User: I'd like to understand what makes a small protein bind well to the NifU N-terminal domain-containing protein, the iron–sulfur cluster assembly protein from candidate-phylum bacteria. The two starting sequences are these.
Target: MLYSSVISERFRHPRFFGDLDGADAVFEDVNPLCGDRVRIQLRLANGGIADARFKGDSCAICMASADLLVEMARGRAIRDALAWGPDDLLTRLQANIRPSRMTCVTLPLQVMKGALAAVGAAR
Starting binder, 64 residues: NPPKWDEELFEEMERLADEIADTEMLAEEMKGAREAAEELLRELRESEAMRRYKELRSYFARLL

A model of the two together, with the target as the first chain:
Amino acid sequence: MLYSSVISERFRHPRFFGDLDGADAVFEDVNPLCGDRVRIQLRLANGGIADARFKGDSCAICMASADLLVEMARGRAIRDALAWGPDDLLTRLQANIRPSRMTCVTLPLQVMKGALAAVGAAR
Amino acid sequence: NPPKWDEELFEEMERLADEIADTEMLAEEMKGAREAAEELLRELRESEAMRRYKELRSYFARLL
Repeated sequence: MLYSSVISERFRHPRFFGDLDGADAVFEDVNPLCGDRVRIQLRLANGGIADARFKGDSCAICMASADLLVEMARGRAIRDALAWGPDDLLTRLQANIRPSRMTCVTLPLQVMKGALAAVGAAR
Repeated sequence: NPPKWDEELFEEMERLADEIADTEMLAEEMKGAREAAEELLRELRESEAMRRYKELRSYFARLL
């Protein structure tokens, strides 16, 4: 299946891939079947997400979704980011995602929310 | 540093990702069907038909 240019471009040239110095929150999750994994790091300030980066070793849909998600998160209130769902990513991916691949879209979202939840618990 | 981009390898990777995901989804559907079949067999083992059959089988065993 041919993907939109958004998916292939973000996979080939991610904008926010890498480590984040001084991250306040980090979380990583793995698909136990295939080993696909995504890690997201966040810097938090004033109830918002000041900066974000991701790393991962995963399929194109998951990597593009992670890149879009961290881009969306930068400069946003934590409360707003926690309210995001898969539809917020699907519209930006500009592609029809086969049902079997939908977990590729939701994995980065779960990872970001896991990072935010860990900060709440550590306080 | 990343390897050089190879469109054919990218397309192959994504075709494999589709195949793996489709197979995983099918496996989950089959687990559900297996669980339902196991429940039906448990109900059969406890059924009146099974009880009655076993009674009649015992009855005829005494004739042999």
How does the starting design sit?

Model: Every structure and every binding effect we discuss is computed, not measured in a laboratory. In the model, much of the contact comes from the binder's first helix. Near its start, binder Trp5 and Phe10 rest against target Phe11, with Trp5 also on target Arg12 and Phe10 also reaching target Tyr3, Ser8 and Ala60. Binder Met13 touches target Phe11 too. Further along the character changes: binder Glu14, Asp18 and Asp22 are acidic and face target Arg98 and Arg101, forming salt bridges. Then come binder Ala21 and Met25 against target Ser100, and binder Glu24 against target Leu33. So there is a greasy end and a charged stretch, and each substitution can be judged by which of these it touches.

User: Start at the greasy end. What does methionine 13 to phenylalanine do?

Model: Predicted binding is about the same, so the starting design remains the working design. Binder Met13 lies against target Phe11; Phe13 keeps that contact and adds target Cys59. Both side chains are large and nonpolar, which probably explains why the swap is tolerated.

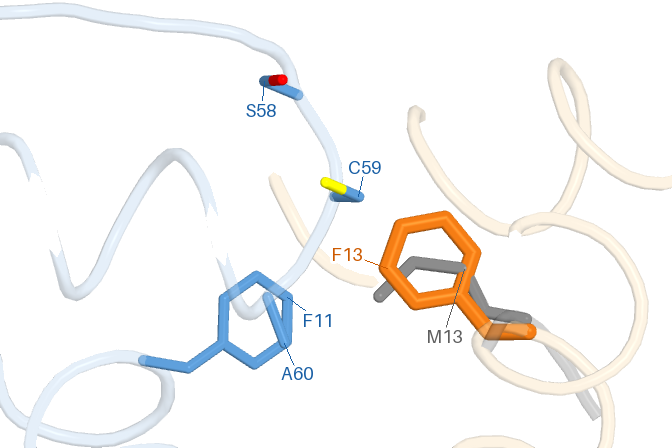
Close-up of methionine 13 to phenylalanine, with the old side chain in gray, the new one in orange, and target Phe11, Ser58, Cys59 and Ala60 in blue. In every panel, a dashed line is a polar contact in that particular model; only those that persist from model to model count as bonds in the text.

User: And methionine 25 to glutamine, near the other end of that helix?

Model: Predicted binding is weaker, and the substitution is dropped. Binder Met25 sits against target Pro99 and Ser100, whereas the model cannot place Gln25 reliably. A likely reason is polarity: glutamine is about as long as methionine but gives up a nonpolar surface that suits a proline.

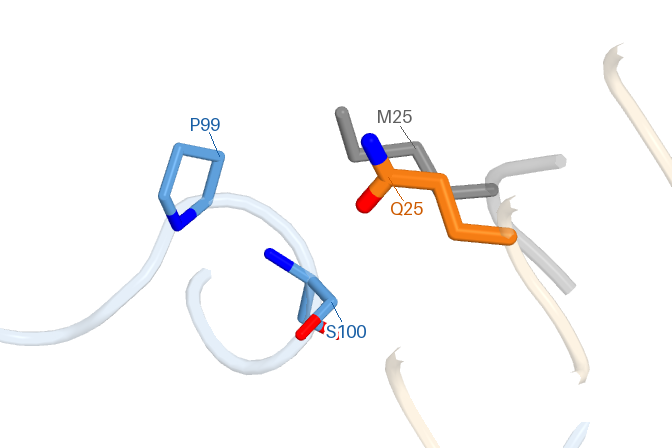
Close-up of methionine 25 to glutamine beside target Pro99 and Ser100.

User: Suppose three changes go into the starting design together: methionine 13 to phenylalanine, glutamate 24 to glutamine, and arginine 34 to lysine.

Model: Predicted binding is far stronger, and this triple becomes the working design. Binder Phe13 again touches target Phe11 and Cys59. Gln24 stays against target Leu33, as Glu24 did, but without the negative charge, which may suit a nonpolar neighbor better. Residue 34, on helix 2, has no lasting contact with the target either way, and binder Glu14 loses its hydrogen bond to target Tyr3. Since phenylalanine 13 alone changes little, the gain must involve the other two or the combination; nothing here separates them.

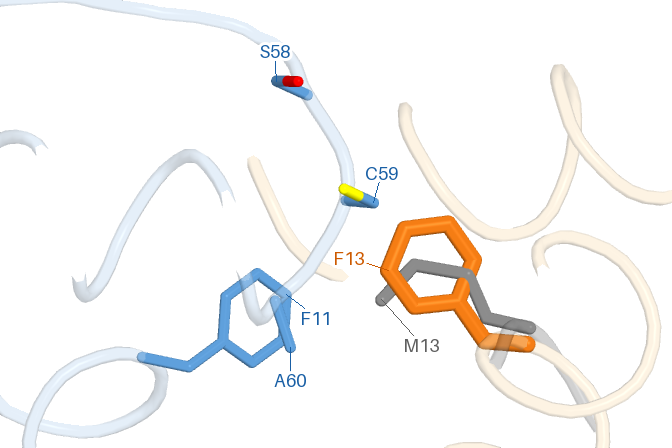
Close-up of methionine 13 to phenylalanine, one of the three substitutions, with target Phe11, Ser58, Cys59 and Ala60.

User: Moving to helix 3, what about alanine 61 to asparagine?

Model: There is no real change in predicted binding, so the working design stays as it is. Binder Ala61 only grazes target Asp57, while Asn61 settles against it. Asparagine is larger and polar, which probably accounts for the fuller contact, yet that contact brings no clear benefit in this setting.

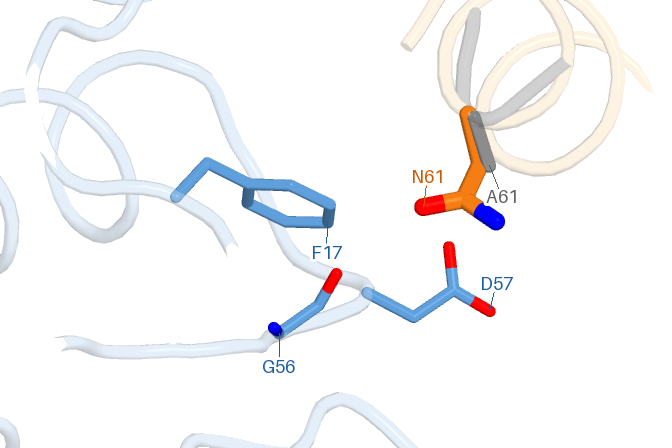
Close-up of alanine 61 to asparagine near target Phe17, Gly56 and Asp57.

User: Now a more drastic set: glutamate 14 to valine, arginine 57 to glutamate, and leucine 64 to histidine.

Model: Far weaker predicted binding, and the set is rejected. Beforehand, binder Glu14 pairs with target Arg101 and hydrogen-bonds to the backbone of target Ala60. Binder Arg57 forms salt bridges with target Asp36 and Asp57, and binder Leu64 rests on target Pro14 and Phe17. None of the three replacements has a dependable position. Charge is the probable problem, as valine cannot pair with an arginine and a glutamate at 57 would face two aspartates, but the three effects cannot be told apart.

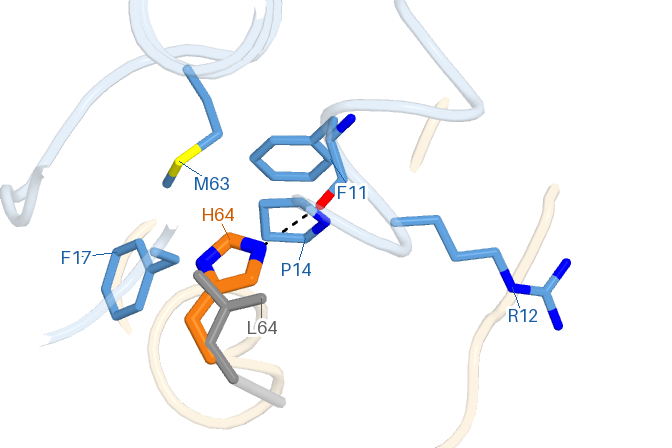
Close-up of leucine 64 to histidine, one of the three substitutions, with target Phe11, Arg12, Pro14, Phe17 and Met63.

User: What about a gentler change on helix 2, arginine 45 to lysine?

Model: Here predicted binding is weaker, and Arg45 is kept. Binder Arg45 lies along target Leu33, while Lys45 makes only glancing contact with target Pro32 and Leu33. The positive charge is unchanged, so the loss may come from lysine's smaller end group covering less of the leucine.

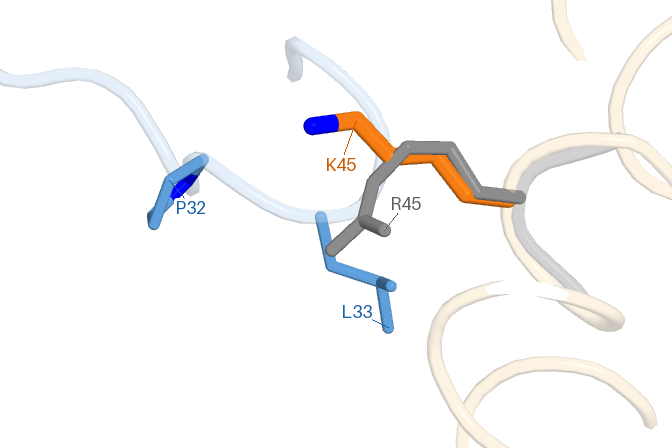
Close-up of arginine 45 to lysine beside target Pro32 and Leu33.

User: Aspartate 6 to serine sits in the loop before helix 1. Does it matter?

Model: It does: predicted binding is stronger, and Ser6 joins the working design. Neither Asp6 nor Ser6 has a lasting contact with the target. The one recorded shift is at binder Glu14, which regains its hydrogen bond to target Tyr3. Whether that accounts for the gain is unclear, because the contacts show no direct role for residue 6.

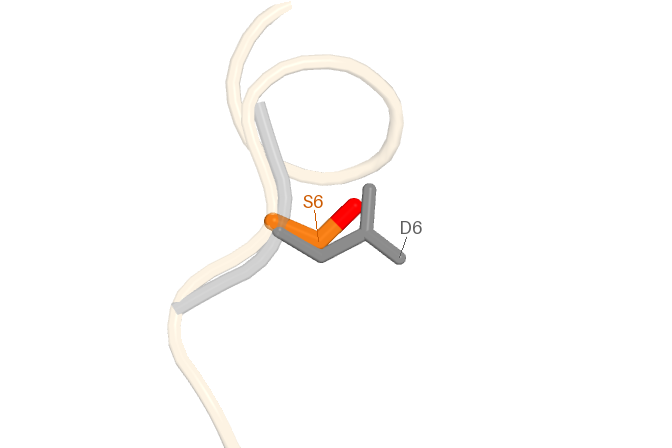
Close-up of aspartate 6 to serine, with no target residue close enough to be drawn.

User: Next, glutamate 11 to valine, phenylalanine 13 back to methionine, and arginine 57 to lysine, all at once.

Model: Predicted binding is far weaker, and none of the three is kept. Residue 11 has no steady contact before or after. Binder Met13 holds target Phe11 but gives up target Cys59. The largest visible loss is at position 57, where the arginine's salt bridges to target Asp36 and Asp57, and its hydrogen bond to the backbone of target Cys34, disappear with Lys57. Lost charge pairing may well contribute, but the grouping prevents assigning blame.

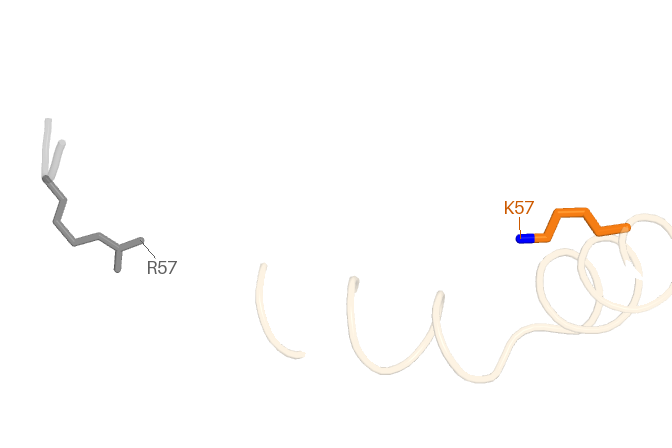
Close-up of arginine 57 to lysine, one of the three substitutions, with the old binder laid onto the new pose and no target residue close enough to be drawn.

User: And glutamate 11 to aspartate, phenylalanine 13 to glutamate, and alanine 61 to glycine?

Model: This set also gives far weaker predicted binding, and the working design is unchanged. Binder Phe13 starts against target Phe11 and Cys59, Ala61 just grazes target Asp57, and Glu11 touches nothing steadily. Afterward, none of the three new residues can be placed with any trust. Putting a charged glutamate where an aromatic ring met target Phe11 is a plausible cause, though the other two changes came with it.

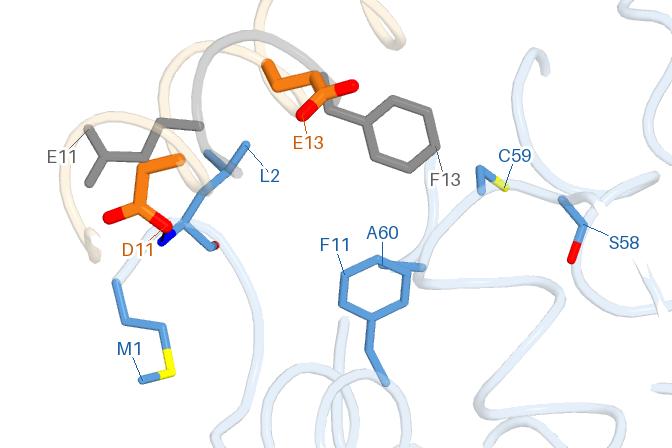
Close-up of glutamate 11 to aspartate and phenylalanine 13 to glutamate, with target Met1, Leu2, Phe11, Ser58, Cys59 and Ala60.

User: Helix 3 also carries a methionine. How does methionine 50 to phenylalanine fare?

Model: Predicted binding is weaker, so Met50 stays. It touches target Leu33 and Cys34, but Phe50 keeps only the cysteine. Two neighbors on the binder suffer as well: Arg45 comes off target Leu33, and Lys54 comes off target Cys34. Both side chains are nonpolar, so shape is the likelier issue, with a rigid ring perhaps fitting less well than a flexible chain.

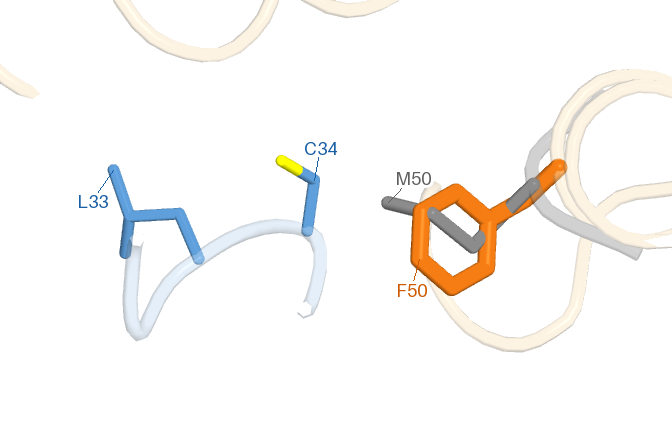
Close-up of methionine 50 to phenylalanine beside target Leu33 and Cys34.

User: What if isoleucine 20 becomes valine, lysine 54 becomes glutamate, and phenylalanine 60 becomes tyrosine?

Model: Predicted binding drops a long way, and the set is discarded. Binder Ile20 only skims target Leu33, and Val20 skims target Cys34 instead. Lys54 loses target Cys34 on becoming glutamate, and Phe60 loses target Phe11 on becoming tyrosine. Binder Arg45 and Met50 also leave target Leu33, and Met50 leaves target Cys34. Gln24 gains a hydrogen bond to the backbone of target Leu33, which evidently does not compensate. Tyrosine's added polarity may count against it beside Phe11, but no single change can be singled out.

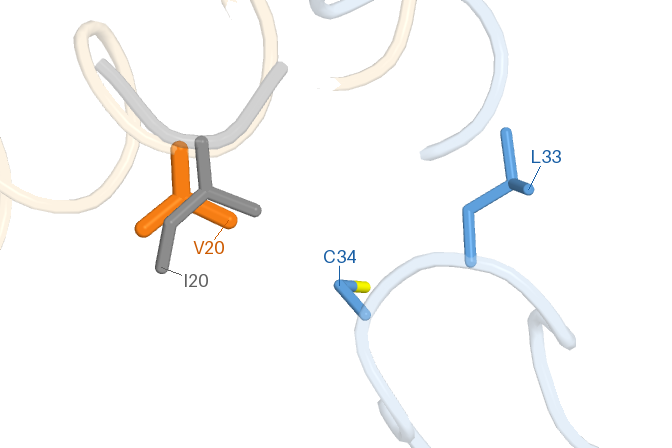
Close-up of isoleucine 20 to valine, one of the three substitutions, with target Leu33 and Cys34.

User: Position 45 again, this time arginine 45 to tryptophan. More surface for the leucine?

Model: More surface, yes, but far weaker predicted binding, so Arg45 remains. Binder Trp45 keeps target Leu33 and adds target Cys34. Meanwhile binder Met50 loses target Leu33 and Lys54 loses target Cys34. Tryptophan is much bulkier, so it may be taking space its neighbors had been using.

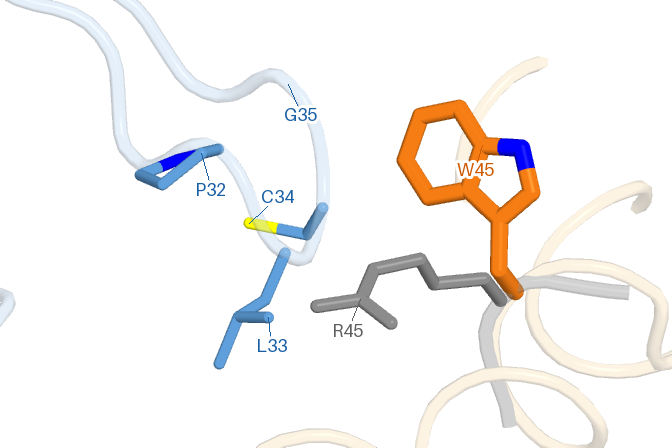
Close-up of arginine 45 to tryptophan with target Pro32, Leu33, Cys34 and Gly35.

User: Glutamate 7 to leucine, at the start of helix 1?

Model: Predicted binding is stronger, and Leu7 enters the working design. Yet neither Glu7 nor Leu7 has a steady contact with the target, and binder Glu14 actually loses both its hydrogen bond to target Tyr3 and its packing there. The contacts do not explain this improvement.

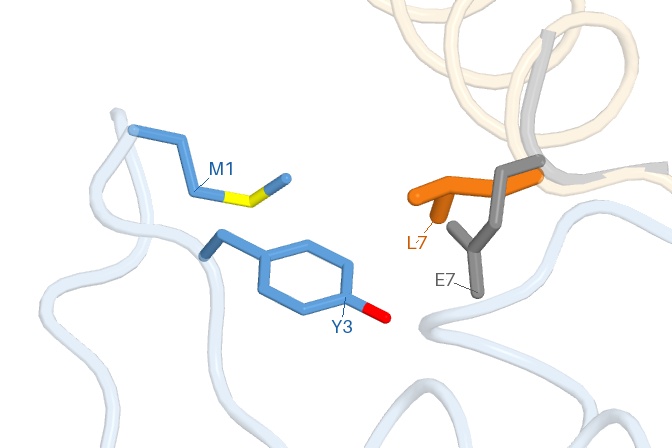
Close-up of glutamate 7 to leucine with target Met1 and Tyr3.

User: Back to position 13: phenylalanine 13 to histidine keeps a ring. Is that enough?

Model: Apparently not, since predicted binding is far weaker and Phe13 is retained. Binder His13 still touches target Phe11 and Cys59, and Glu14 even recovers its contacts with target Tyr3. Elsewhere, binder Tyr53 leaves target Cys59 and Arg57 loses its salt bridge with target Asp57. Histidine is smaller and more polar than phenylalanine, which may make it a poorer partner for this nonpolar spot even with the same neighbors.

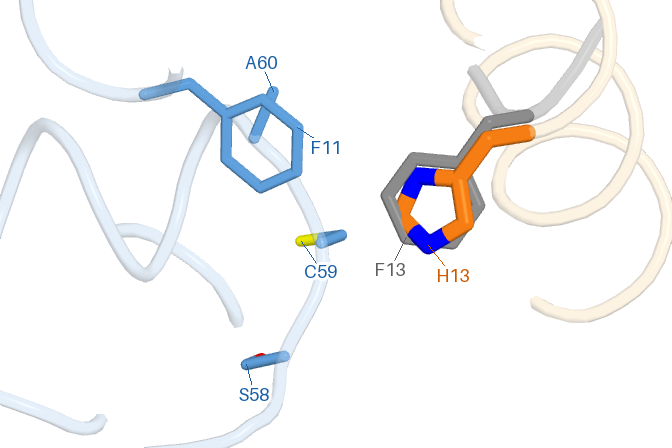
Close-up of phenylalanine 13 to histidine with target Phe11, Ser58, Cys59 and Ala60.

User: Two earlier ideas return with a new one: alanine 33 to aspartate, arginine 45 to lysine, and alanine 61 to asparagine.

Model: Together they give stronger predicted binding, and all three are carried forward. Binder Asn61 now hydrogen-bonds to target Asp57 and to the backbone of target Gly56, where Ala61 barely reached. Lys45 holds on to target Leu33 this time, and residue 33, in a loop, touches nothing steadily. Asparagine's polar side chain, which can hydrogen-bond where alanine's cannot, may help. Still, lysine 45 alone looked worse and asparagine 61 alone looked neutral in earlier working designs, so the benefit belongs to the group.

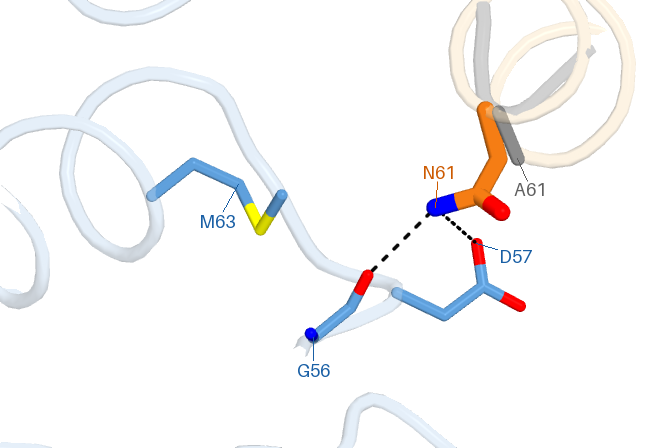
Close-up of alanine 61 to asparagine, one of the three substitutions, with target Gly56, Asp57 and Met63.

User: With that background, how does arginine 57 to lysine do by itself?

Model: Predicted binding is essentially level, and Arg57 stays. Binder Lys57 keeps the salt bridge to target Asp36 but not the one to target Asp57. It hydrogen-bonds to the backbone of target Cys34, as arginine did, and also to that of Gly35. Binder Asn61 no longer packs against target Asp57. The retained positive charge probably makes the exchange tolerable.

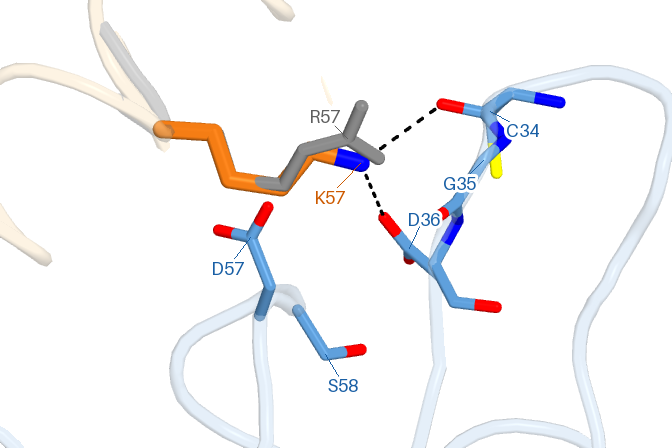
Close-up of arginine 57 to lysine with target Cys34, Gly35, Asp36, Asp57 and Ser58.

User: Then arginine 15 to histidine, alanine 21 to isoleucine, and leucine 64 to isoleucine?

Model: Predicted binding is weaker, and the three are left out. Direct contacts hardly move: binder Ile21 still meets target Ser100 and Arg101, Ile64 still meets target Pro14 and Phe17, and residue 15 has no steady contact in either form. Binder Glu14 gains packing on target Tyr3, while Met25 loses target Pro99. The larger isoleucine at 21 might be crowding that region, but this remains a guess.

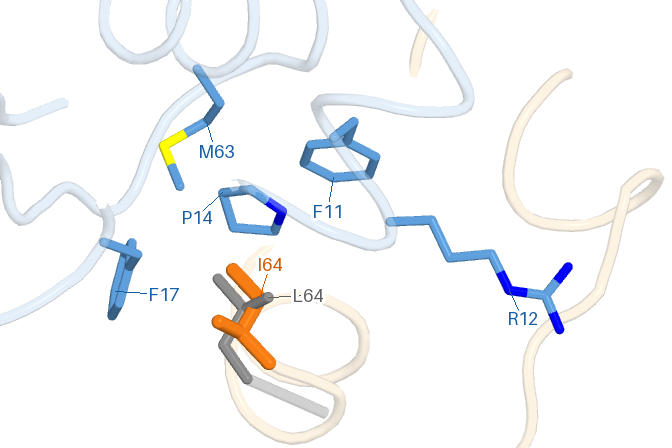
Close-up of leucine 64 to isoleucine, one of the three substitutions, with target Phe11, Arg12, Pro14, Phe17 and Met63.

User: What about removing a charge, with aspartate 18 to asparagine?

Model: Predicted binding hardly shifts, so Asp18 is kept. Binder Asp18 has salt bridges with target Arg98 and Arg101; Asn18 replaces them with hydrogen bonds to the same two arginines and still packs on Arg98. Binder Glu14 also gains packing on target Tyr3. Asparagine is nearly the same size and still polar, which may be why it serves almost as well.

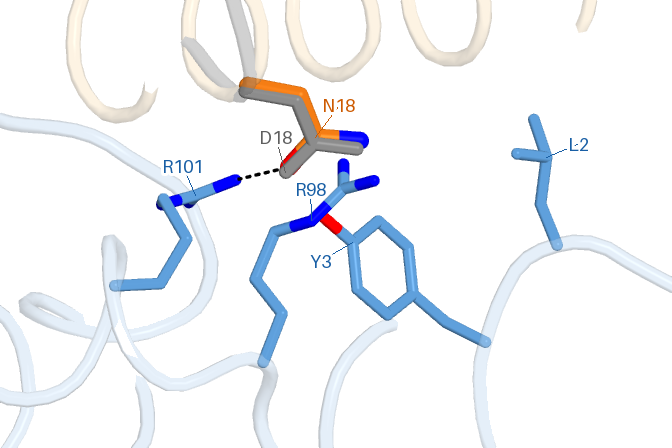
Close-up of aspartate 18 to asparagine with target Leu2, Tyr3, Arg98 and Arg101.

User: And arginine 57 to proline?

Model: Predicted binding is weaker, and the working design keeps Arg57. Binder Pro57 retains only packing on target Asp57, losing the salt bridges to target Asp36 and Asp57 and the hydrogen bond to the backbone of target Cys34. Binder Phe13 gains target Ser58 and Tyr53 gains target Cys34, but Asn61 no longer packs on target Asp57. Proline has no charge to offer the aspartates, the likeliest reason for the loss.

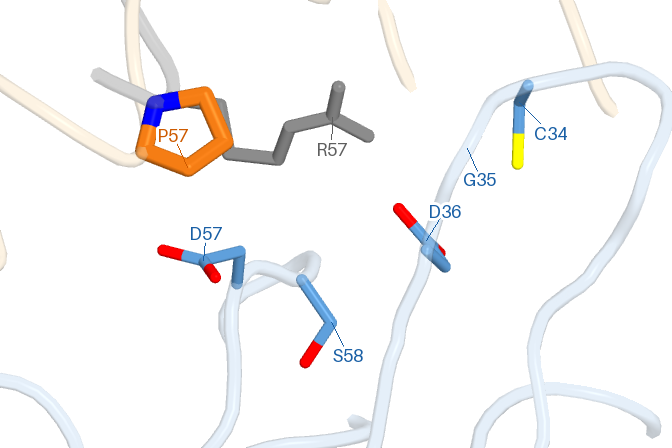
Close-up of arginine 57 to proline with target Cys34, Gly35, Asp36, Asp57 and Ser58.

User: So which design comes out best overall?

Model: The one completed by aspartate 33, lysine 45 and asparagine 61. It also carries serine 6, leucine 7, phenylalanine 13, glutamine 24 and lysine 34, and its predicted binding is far stronger than that of the starting design. Whether it really binds is unknown.
Best design: NPPKWSLELFEEFERLADEIADTQMLAEEMKGDKEAAEELLRELKESEAMRRYKELRSYFNRLL

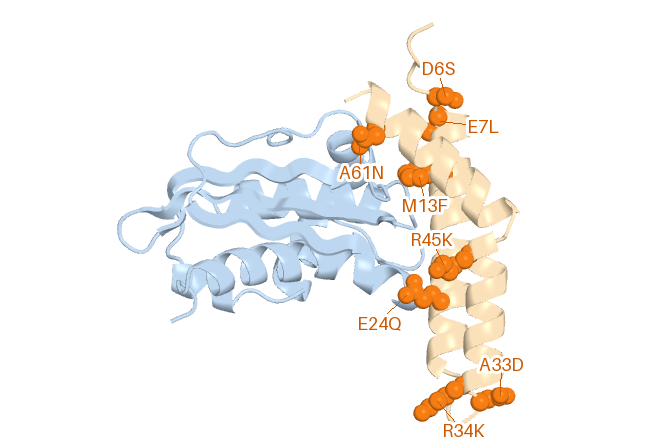
The whole final complex, with the target in pale blue, the binder in pale orange, and the side chains that differ from the start as orange spheres.

User: What, then, does this target want from a binder?

Model: The predictions favor three kinds of surface. Around target Phe11 and Cys59, they favor a large nonpolar side chain at binder position 13: phenylalanine and methionine are close when swapped alone, while histidine costs a lot and glutamate appears only in a failing group. Trp5, Phe10 and Phe60 share target Phe11, though the first two are never varied and Phe60 changes only within a group.

Facing target Arg98 and Arg101, they favor acidic or at least polar residues. Asp18 and asparagine look interchangeable; Glu14 and Asp22 make similar contacts but lack a test of their own. Beside them, a nonpolar Met25 is preferred to glutamine against target Pro99.

Near target Asp36 and Asp57, a positive charge at position 57 is favored. Lysine matches arginine in the final background, proline is worse, and glutamate fails in company. Asn61 adds hydrogen bonds here, but its value seems to depend on context.

Around target Leu33 and Cys34, Met50 is preferred to phenylalanine, and bulky tryptophan at 45 is best avoided. The choice between arginine and lysine at 45 depends on the rest of the design. Finally, serine 6 and leucine 7 improve the prediction without steady contacts of their own, so a contact list alone is not a complete guide.